Designing a minibinder against a bacterial M17 leucyl aminopeptidase domain

The chemical problem at this site was one of mixed character. Nonpolar side chains, which gain from being covered, lay beside charged groups and backbone amides, which give up water only at a cost. The target was a bacterial peptidase M17 leucyl aminopeptidase N-terminal domain-containing protein, and the binder was a 65-residue miniprotein. Nothing here was measured; all structures and binding effects were computational predictions.

Target sequence: MRIKITTESLDTLNREGLVLGFFSDERPPKGYCGFVDWRLNGMISRELAEGRISGQFMEQILIATPPRIGPSKIILWGMGPVIELTYEKLYQTGFNLSQIMDGIGCTDFAFSLPAAGRCHLPVSGMTESMIRGCFDFLSRDIEKWATSSTTILANDSYLEDVLSGLHNFKLTTRDVSIIEIEGRPEEKFL

Starting binder: HKNDKNAKYVVIAEYYDGSDELFFRKTFLRASWLGLEVIEDPEVAVVLVRKATPEDEEINERMLS

The predicted pose of the binder on its target:
């Protein structure tokens, strides 16, 4: 498994699939989901305001967005209320999003850490929980494990916490995954 | 929570003009979002797929009758 971290904007992100979390108590959506909503002229906000989507845990919405957003497929993932976010919910999200991406044949996808930097959970623990969910799904099949690439969206304010979480994941799971920060040549651990 | 194996999905195709106003909307009811031909329509600006509501199913039934 190859794990990448990027600070690239969603406009230029060169990935086939993108998974973004959204919350039942954030109206309008915040973070990356808020940016996508803005790019879509409030389409997500209208569906929320009219009660057709809610942000309940495990709710899934597919958006195919060819213009001004790099990925052609975006899955919005309901996370419930921000204050109720847990490492277990992040683990289950990581496991299930990997299962869905496998089911649609998407082996190169990016995901956000829902509410990173604005919730009660440390970003390093959020990263570890979510990537372990992805790992536990993908490691069931050595061919899927060997060919899979996943990218974590980060910003500069918590980038080092994301990296710390991934290193702790590798130590605690004896995982041999390649960790790579995009845009930094040879940023590997010795 | 458990997956709803009989859930239906609404496929919404929206077009926007140069003023960022909604220009055109198509709505379909589907059992699955796999193989959606609307996603490949070059005239579609965006596609949203969500779980159908009772209202969506009622409207679809009236359109088929």
């Amino acid at each position: 498994m190859r794990i990448k971290i990027t600070t690239e904007s969603l406009d230029t992100l060169n990935r086939e699939g993108l998974v973004l979390g959204f919350f039942s108590d954030e109206r309008p959506p915040k973070g990356y989901c808020g940016f996508v909503d803005w790019r879509l002229n409030g389409m997500i906000s209208r569906e929320l305001a009219e009660g057709r989507i809610s942000g309940q845990f495990m709710e899934q919405i597919l958006i195919a967005t060819p213009p001004r957003i790099g990925p052609s497929k975006i899955i919005l993932w309901g996370m419930g209320p921000v204050i109720e976010l847990t490492y277990e919910k992040l683990y289950q999200t990581g496991f299930n999003l990997s299962q869905i991406m496998d089911g649609i044949g998407c082996t190169d996808f990016a995901f956000s850490l829902p509410a990173a930097g604005r919730c009660h959970l440390p970003v390093s623990g959020m990263t570890e929980s979510m990537i372990r969910g992805c790992f536990d799904f993908l490691s069931r099949d050595i061919e899927k494990w060997a060919t899979s690439s996943t990218t974590i969206l980060a910003n500069d304010s918590y980038l080092e916490d994301v990296l710390s979480g991934l290193h702790n994941f590798k130590l605690t799971t004896r995982d041999v995954s390649i960790i790579e920060i995009e845009g930094r040549p040879e940023e590997k651990f010795l | 929570h458990k997956n709803d194996k009989n859930a239906k999905y609404v496929v919404i195709a929206e077009y926007y003009d140069g003023s960022d106003e909604l220009f055109f909307r198509k709505t379909f009811l589907r059992a699955s979002w796999l193989g959606l031909e609307v996603i490949e329509d070059p005239e579609v600006a965006v596609v949203l797929v969500r779980k159908a509501t009772p209202e969506d199913e009622e409207i679809n039934e009236r359109m088929l009758s």

In the starting model, the binder's third strand paired with a target strand through backbone hydrogen bonds, while its first helix lay against nonpolar side chains, including the target's Leu62, Ile100 and Ile104. Each mutant was made from the best design so far, the incumbent, and compared with it.

The Val49→Pro substitution was predicted to reduce affinity for the target. Val49, in the binder's third strand, had packed against the target's Leu62 and hydrogen-bonded to its backbone. The mutant could not be placed with confidence. Proline lacks an amide hydrogen and restricts the backbone, so it probably disrupted the strand pairing.

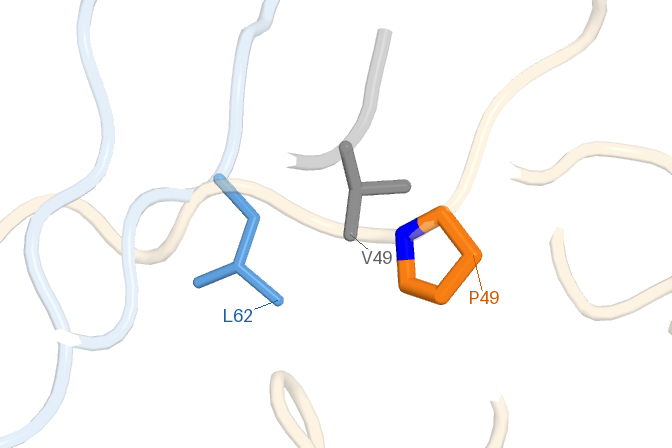
Val49→Pro laid onto the earlier pose beside target Leu62, with the old side chain gray, the new one orange and target residues blue. These views use one predicted model apiece and draw its polar contacts as dashes; the text goes by what most predictions agree on, which may be fewer bonds.

Engineered into the incumbent, the Glu43→Asp mutation tightened predicted binding and was carried forward. This binder loop position made no lasting contact with the target as either acid, and elsewhere the binder's Trp33 stopped packing against the target's Ile104. The contacts did not explain the gain.

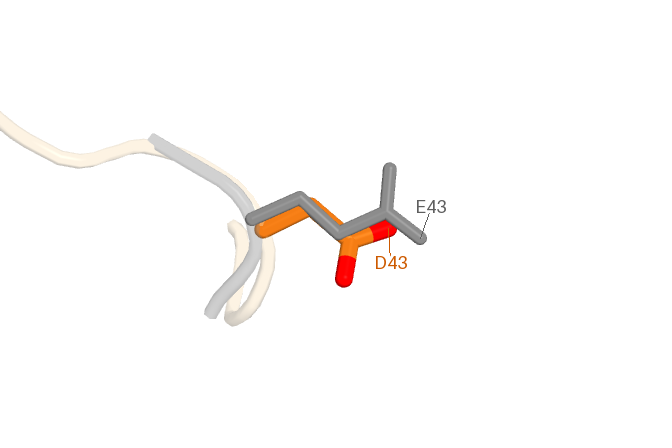
Glu43→Asp, with no target residue near enough to be drawn.

Against the target, the Leu48→Phe variant was computed to perform better than the incumbent, and replaced it. In the third strand, leucine had rested on the target's Met43, Ile61 and Ile63. Phenylalanine kept all three and also reached the target's Glu47, suggesting that the broader ring covered this largely nonpolar patch more fully.

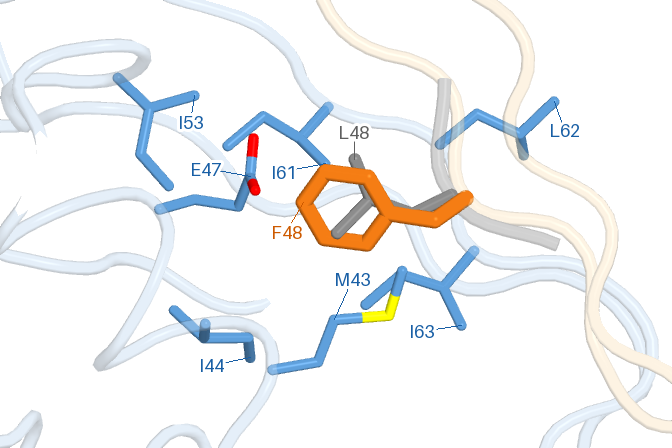
Leu48→Phe among target residues including Met43, Glu47, Ile61 and Ile63.

The Val44→Leu/Val47→Asn substitutions were predicted to reduce affinity sharply. The binder's loop residue Val44 had only grazed the target's Thr65, whereas Val47, in the third strand, had hydrogen-bonded to the backbone of the target's Ala64. No reliable pose emerged. Asparagine favors strands less than valine does and may have weakened the pairing, but the two changes were not separated.

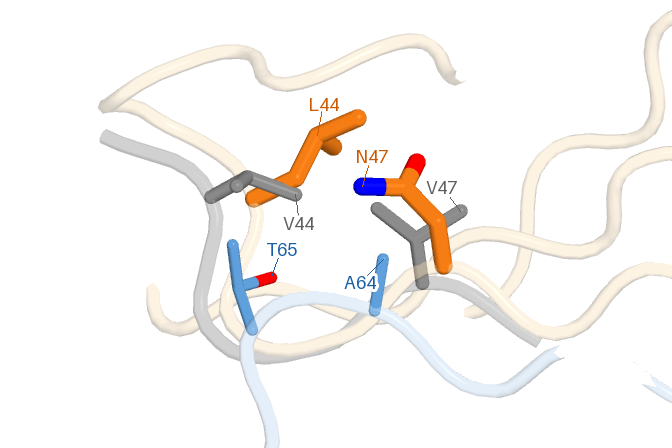
Val44→Leu/Val47→Asn near target Ala64 and Thr65.

In the incumbent, the Leu29→Ile/Phe48→Leu mutations greatly loosened modelled binding. Position 29, in the binder's first helix, had no persistent target contact before or after. The restored Leu48 kept the target's Met43 and Ile61 but lost Glu47 and Ile63, and the binder's Ile12 and Val46 lost packing on the target's Met43 and Pro67, respectively. This agreed with the earlier preference for phenylalanine, although Ile29 may have added to the loss.

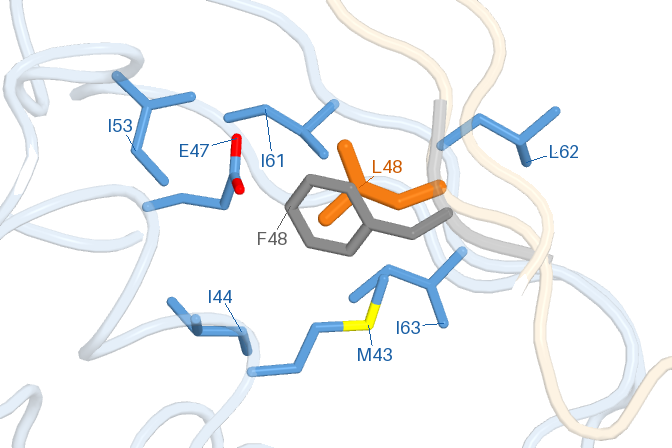
Phe48→Leu among target residues including Met43, Glu47, Ile61 and Ile63.

The Ile39→Asp variant was predicted to perform far worse than the incumbent. Ile39, in the binder's first helix, had leaned on the target's Ala64, while aspartate found no stable partner. An unpaired carboxylate beside a nonpolar surface may have been costly, and aspartate is also a poor helix former.

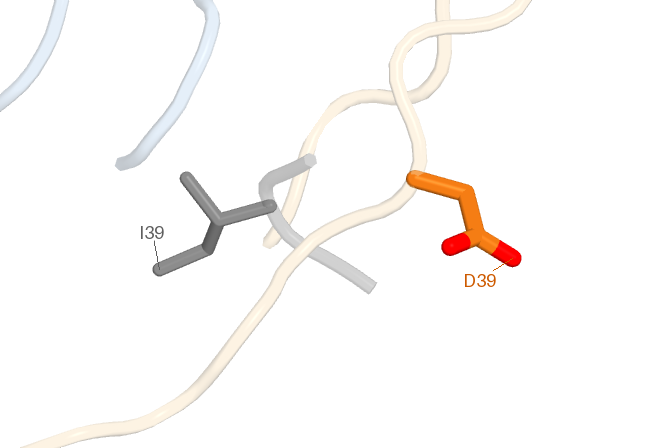
Ile39→Asp, with the old binder laid onto the new pose and no target residue close enough to draw.

The Ala45→Leu substitution greatly reduced predicted affinity. At the start of the binder's third strand, both residues made a backbone hydrogen bond to the target's Thr65. With that bond intact and no new packing, the contacts offered no clear cause, though leucine may have been too bulky.

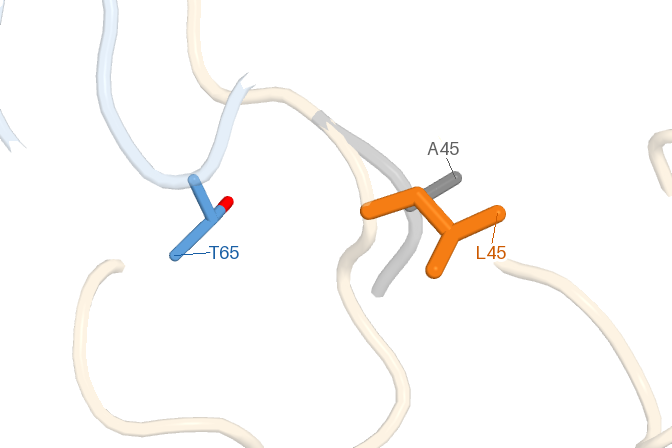
Ala45→Leu beside target Thr65.

Introduced into the incumbent, Ala45→Val loosened computed binding. Valine kept the backbone bond to the target's Thr65 and added packing against its Pro67. An extra contact was thus no guarantee of improvement, and its benefit was perhaps outweighed by crowding.

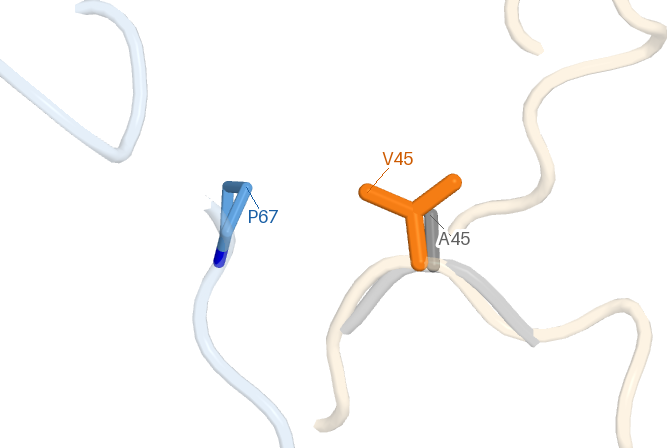
Ala45→Val beside target Pro67.

Against the target, the Ala45→Ser variant was expected to perform worse than the incumbent. The bond to the target's Thr65 again survived, so the contacts left the loss unexplained. Serine adds only a hydroxyl, which suggested that the position tolerated little added size or polarity.

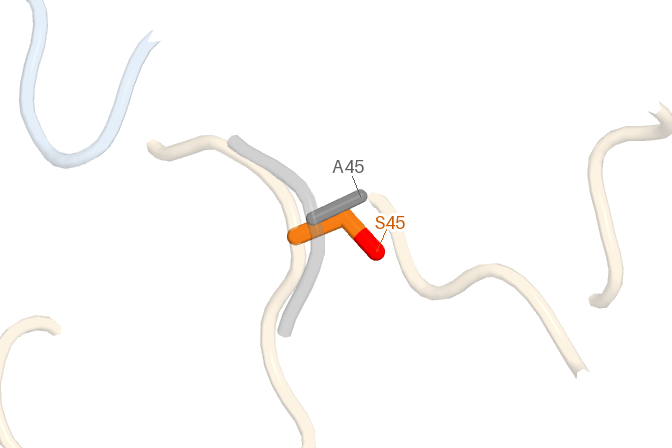
Ala45→Ser, with no target residue within drawing range.

The Arg25→Lys substitution was predicted to reduce affinity. In the incumbent, Arg25 of the binder's second strand lay near the like charge of the target's Arg46, whereas lysine made no consistent contact. Escaping that repulsion might have seemed helpful, but the binder's Val46 also lost its packing on the target's Leu40 and Pro67, so the cost may have been indirect.

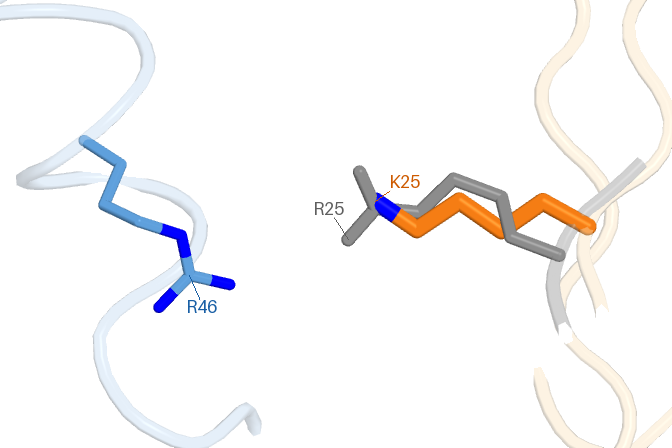
Arg25→Lys near target Arg46.

Engineered into the incumbent, the Val49→Phe/Thr53→Ile mutations greatly loosened predicted binding. The binder's Val49 had paired with and packed on the target's Leu62, and its loop residue Thr53 had rested against the target's Arg52. The mutant had no dependable pose. A ring at position 49 may have crowded the paired strands, but the loop change could also have contributed.

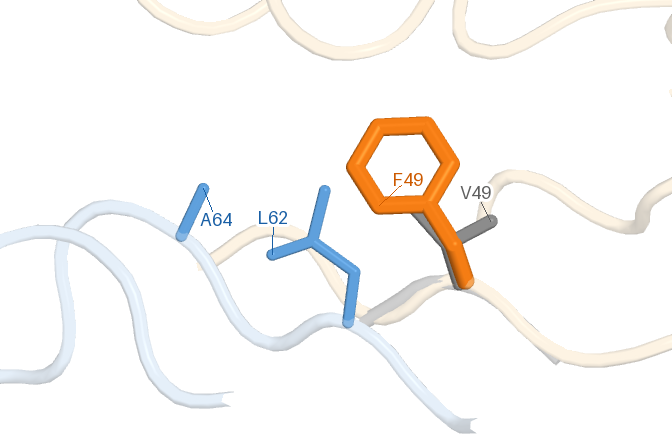
Val49→Phe near target Leu62 and Ala64.

The Val49→Trp variant was modelled as performing far worse than the incumbent. Again, no convincing pose replaced the one in which valine met the target's Leu62. This single change strengthened the inference that the position needed a compact, strand-forming residue, with proline unsuited in its backbone and the aromatics in their bulk.

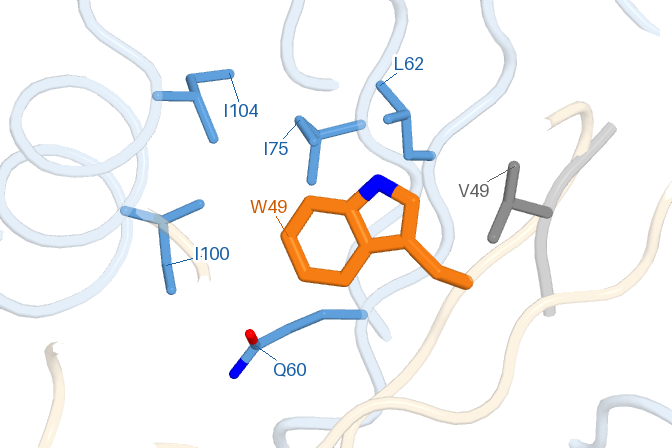
Val49→Trp among target Gln60, Leu62, Ile75, Ile100 and Ile104.

The Ile12→Phe/Val47→Leu substitutions were predicted to reduce affinity severely. Ile12, in the binder's first strand, had packed on the target's Met43, and Val47 had paired with the target's Ala64. The mutant's placement was uncertain. Both changes removed a β-branched residue, the kind strands favor, and both added bulk, so neither could be singled out.

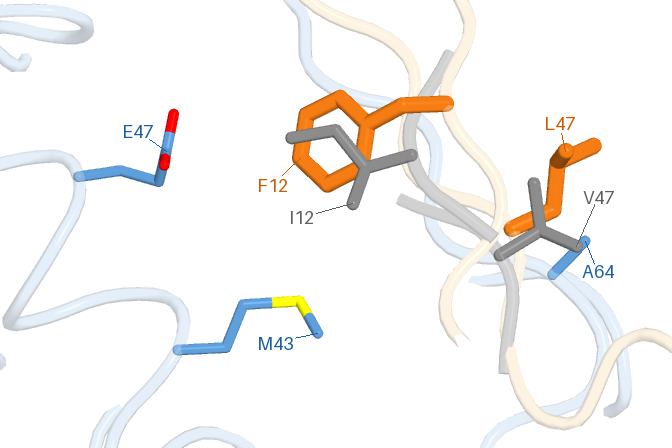
Ile12→Phe/Val47→Leu near target Met43, Glu47 and Ala64.

Placed in the incumbent, the Ala45→Glu mutation greatly loosened computed binding. The backbone bond to the target's Thr65 disappeared, and glutamate only brushed the target's Ala64 and Lys73. The binder shifted, gaining a hydrogen bond from Trp33 to the target's Gln60 and some new packing, while its Ile12 and Glu14 left the target's Met43. Every replacement tried for Ala45 was larger and fared worse, the two longest most of all, which pointed to limited room.

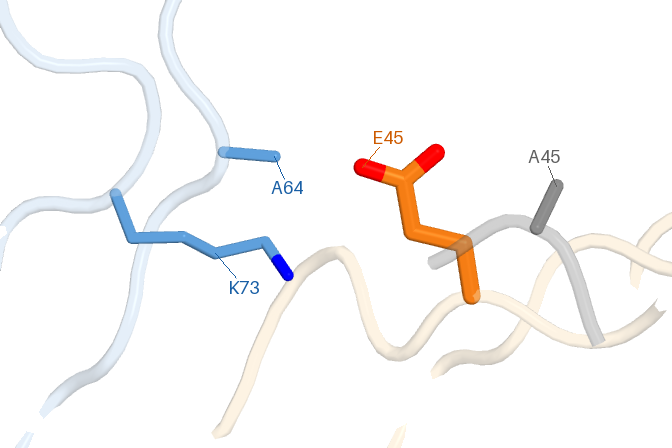
Ala45→Glu near target Ala64 and Lys73, with the old binder laid onto the new pose.

Against the target, the Arg50→Ala variant was predicted to perform far worse than the incumbent. Arg50, in the third strand, had formed a salt bridge with the target's Glu47 and packed on its Arg52 and Ile53, despite the like charge of Arg52. Alanine touched only the target's Ile61. The binder's Arg25 took up a salt bridge with Glu47, and its Val10 and Ile12 met Arg52, but these apparently could not replace a long side chain offering both packing and a polar tip.

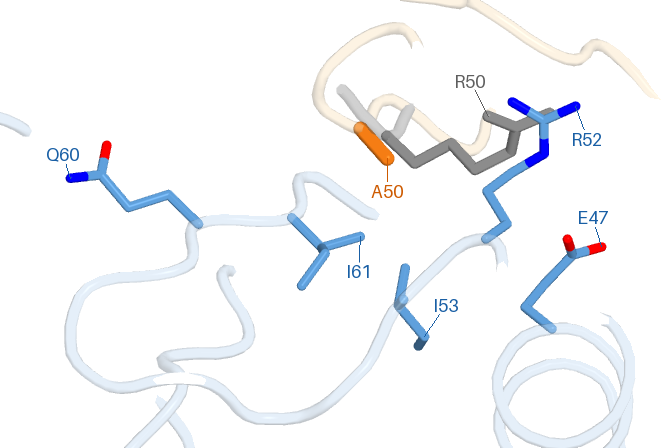
Arg50→Ala among target Glu47, Arg52, Ile53, Gln60 and Ile61.

The Tyr16→His/Ile39→Ala substitutions greatly enhanced predicted affinity, and this mutant became the incumbent. The binder's loop residue Tyr16 had grazed the target's Asn41, and histidine made no lasting contact. Ala39 only skimmed the target's Ala64 and Thr65, where isoleucine had packed on Ala64. The larger change lay elsewhere: the pose shifted, the binder's Ile12 and Glu14 left the target's Met43, its Arg25 moved away from the target's Arg46, and Phe28 of its first helix settled onto the target's Gln60, Ile61 and Leu62.

A smaller residue at position 39 may have let the helix reseat, although neither substitution was tested alone. The result also suggested that aspartate had suffered there from its own chemistry more than from the loss of isoleucine's packing.

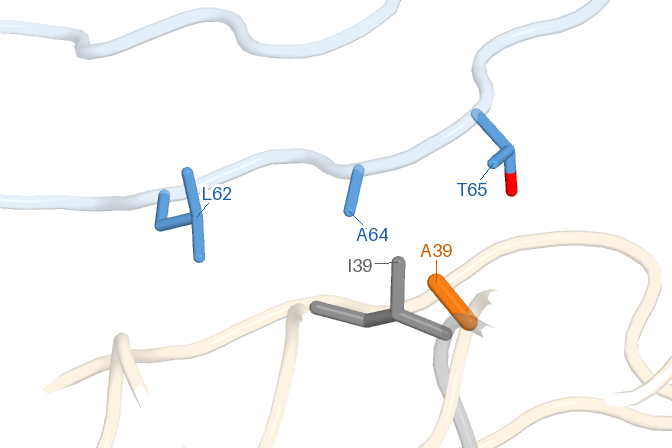
Ile39→Ala near target Leu62, Ala64 and Thr65.

Engineered into the incumbent, the Glu14→Ser/Arg50→Gln mutations roughly preserved modelled binding and were not adopted. In the binder's first strand, Glu14 had only grazed the target's Met43, and serine made no regular contact. Gln50 replaced the salt bridge to the target's Glu47 with a hydrogen bond and still packed on the target's Ile53. The binder's Asp56 gained a salt bridge with the target's Arg52, while its Phe48 lost the target's Glu47 and Ile61. In this setting, a long polar residue at position 50 seemed sufficient without a positive charge.

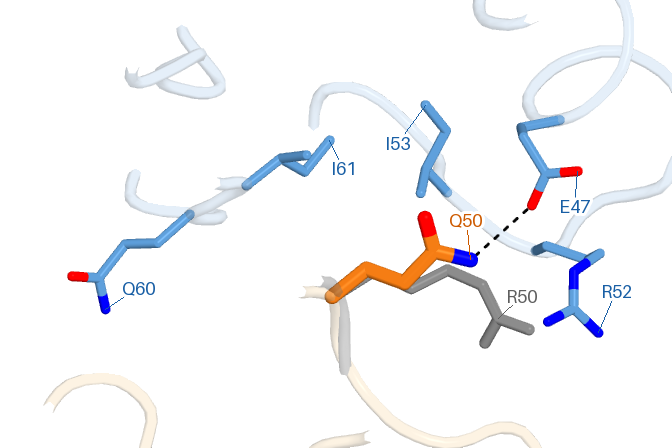
Arg50→Gln among target Glu47, Arg52, Ile53, Gln60 and Ile61.

The Phe28→Tyr variant was computed to perform worse than the incumbent. Phenylalanine had nestled against the target's Gln60, Ile61, Leu62, Ile75 and Ile100. Tyrosine instead hydrogen-bonded to the target's Gln60 and the backbone of Met58, packing on both and on Trp77. The pose moved, and although new salt bridges formed with the target's Arg52, the binder's Leu29 and Trp33 lost their hold on the target's Gly103 and, for Trp33, Ile104. The hydroxyl probably drew the ring out of its nonpolar seat in favor of polar partners.

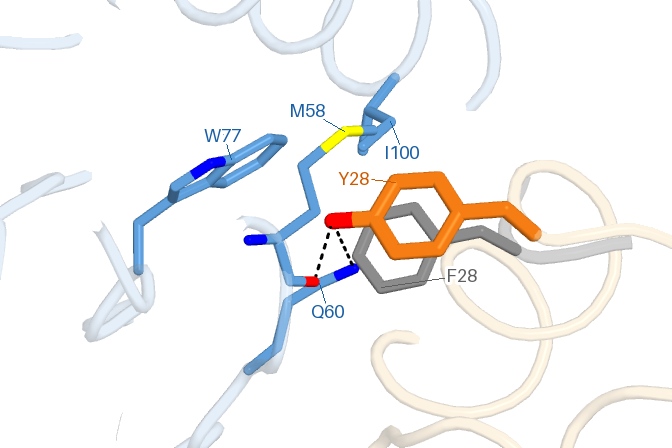
Phe28→Tyr near target Met58, Gln60, Trp77 and Ile100, with the old binder laid onto the new pose.

The best design overall carried Tyr16→His/Ile39→Ala/Glu43→Asp/Leu48→Phe. It was predicted to bind far better than the starting design, and its interface was modelled with confidence.

Final binder: HKNDKNAKYVVIAEYHDGSDELFFRKTFLRASWLGLEVAEDPDVAVVFVRKATPEDEEINERMLS

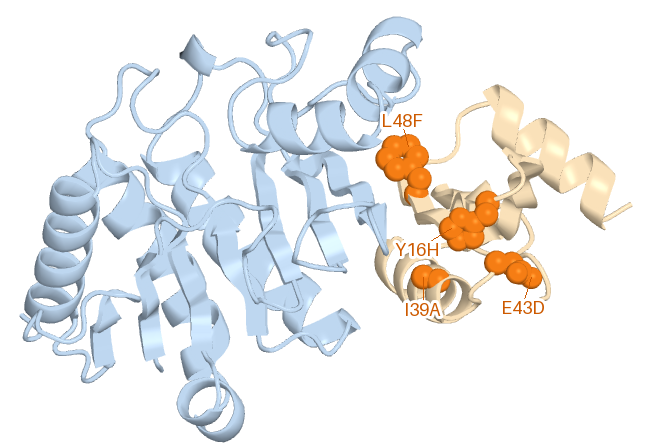
The whole final complex, with the target pale blue, the binder pale orange and the side chains that differ from the start as orange spheres.

For this target, the predictions favored a paired strand flanked by nonpolar packing. The binder's Ala45, Val47 and Val49 supplied backbone hydrogen bonds to the target's Thr65, Ala64 and Leu62. Alanine was preferred at 45 and compact valine at 49, and probably at 47, which was changed only in double mutants. Binder position 48 favored phenylalanine over leucine for covering the target's Met43, Ile61 and Ile63, and position 50 favored a long side chain able to pack on the target's Ile53 and bond to its Glu47.

In the binder's helix, the models favored phenylalanine at 28, against the target's Leu62, Ile75 and Ile100. Beside it, Leu29, Trp33 and Leu36 covered the surface around the target's Gly103 and Ile104, and alanine at 39 served well in the company of His16. The predictions argued against proline or large aromatics at binder position 49, anything larger than alanine at 45, truncation to alanine at 50, lysine at 25, aspartate at 39 and a ring hydroxyl at 28.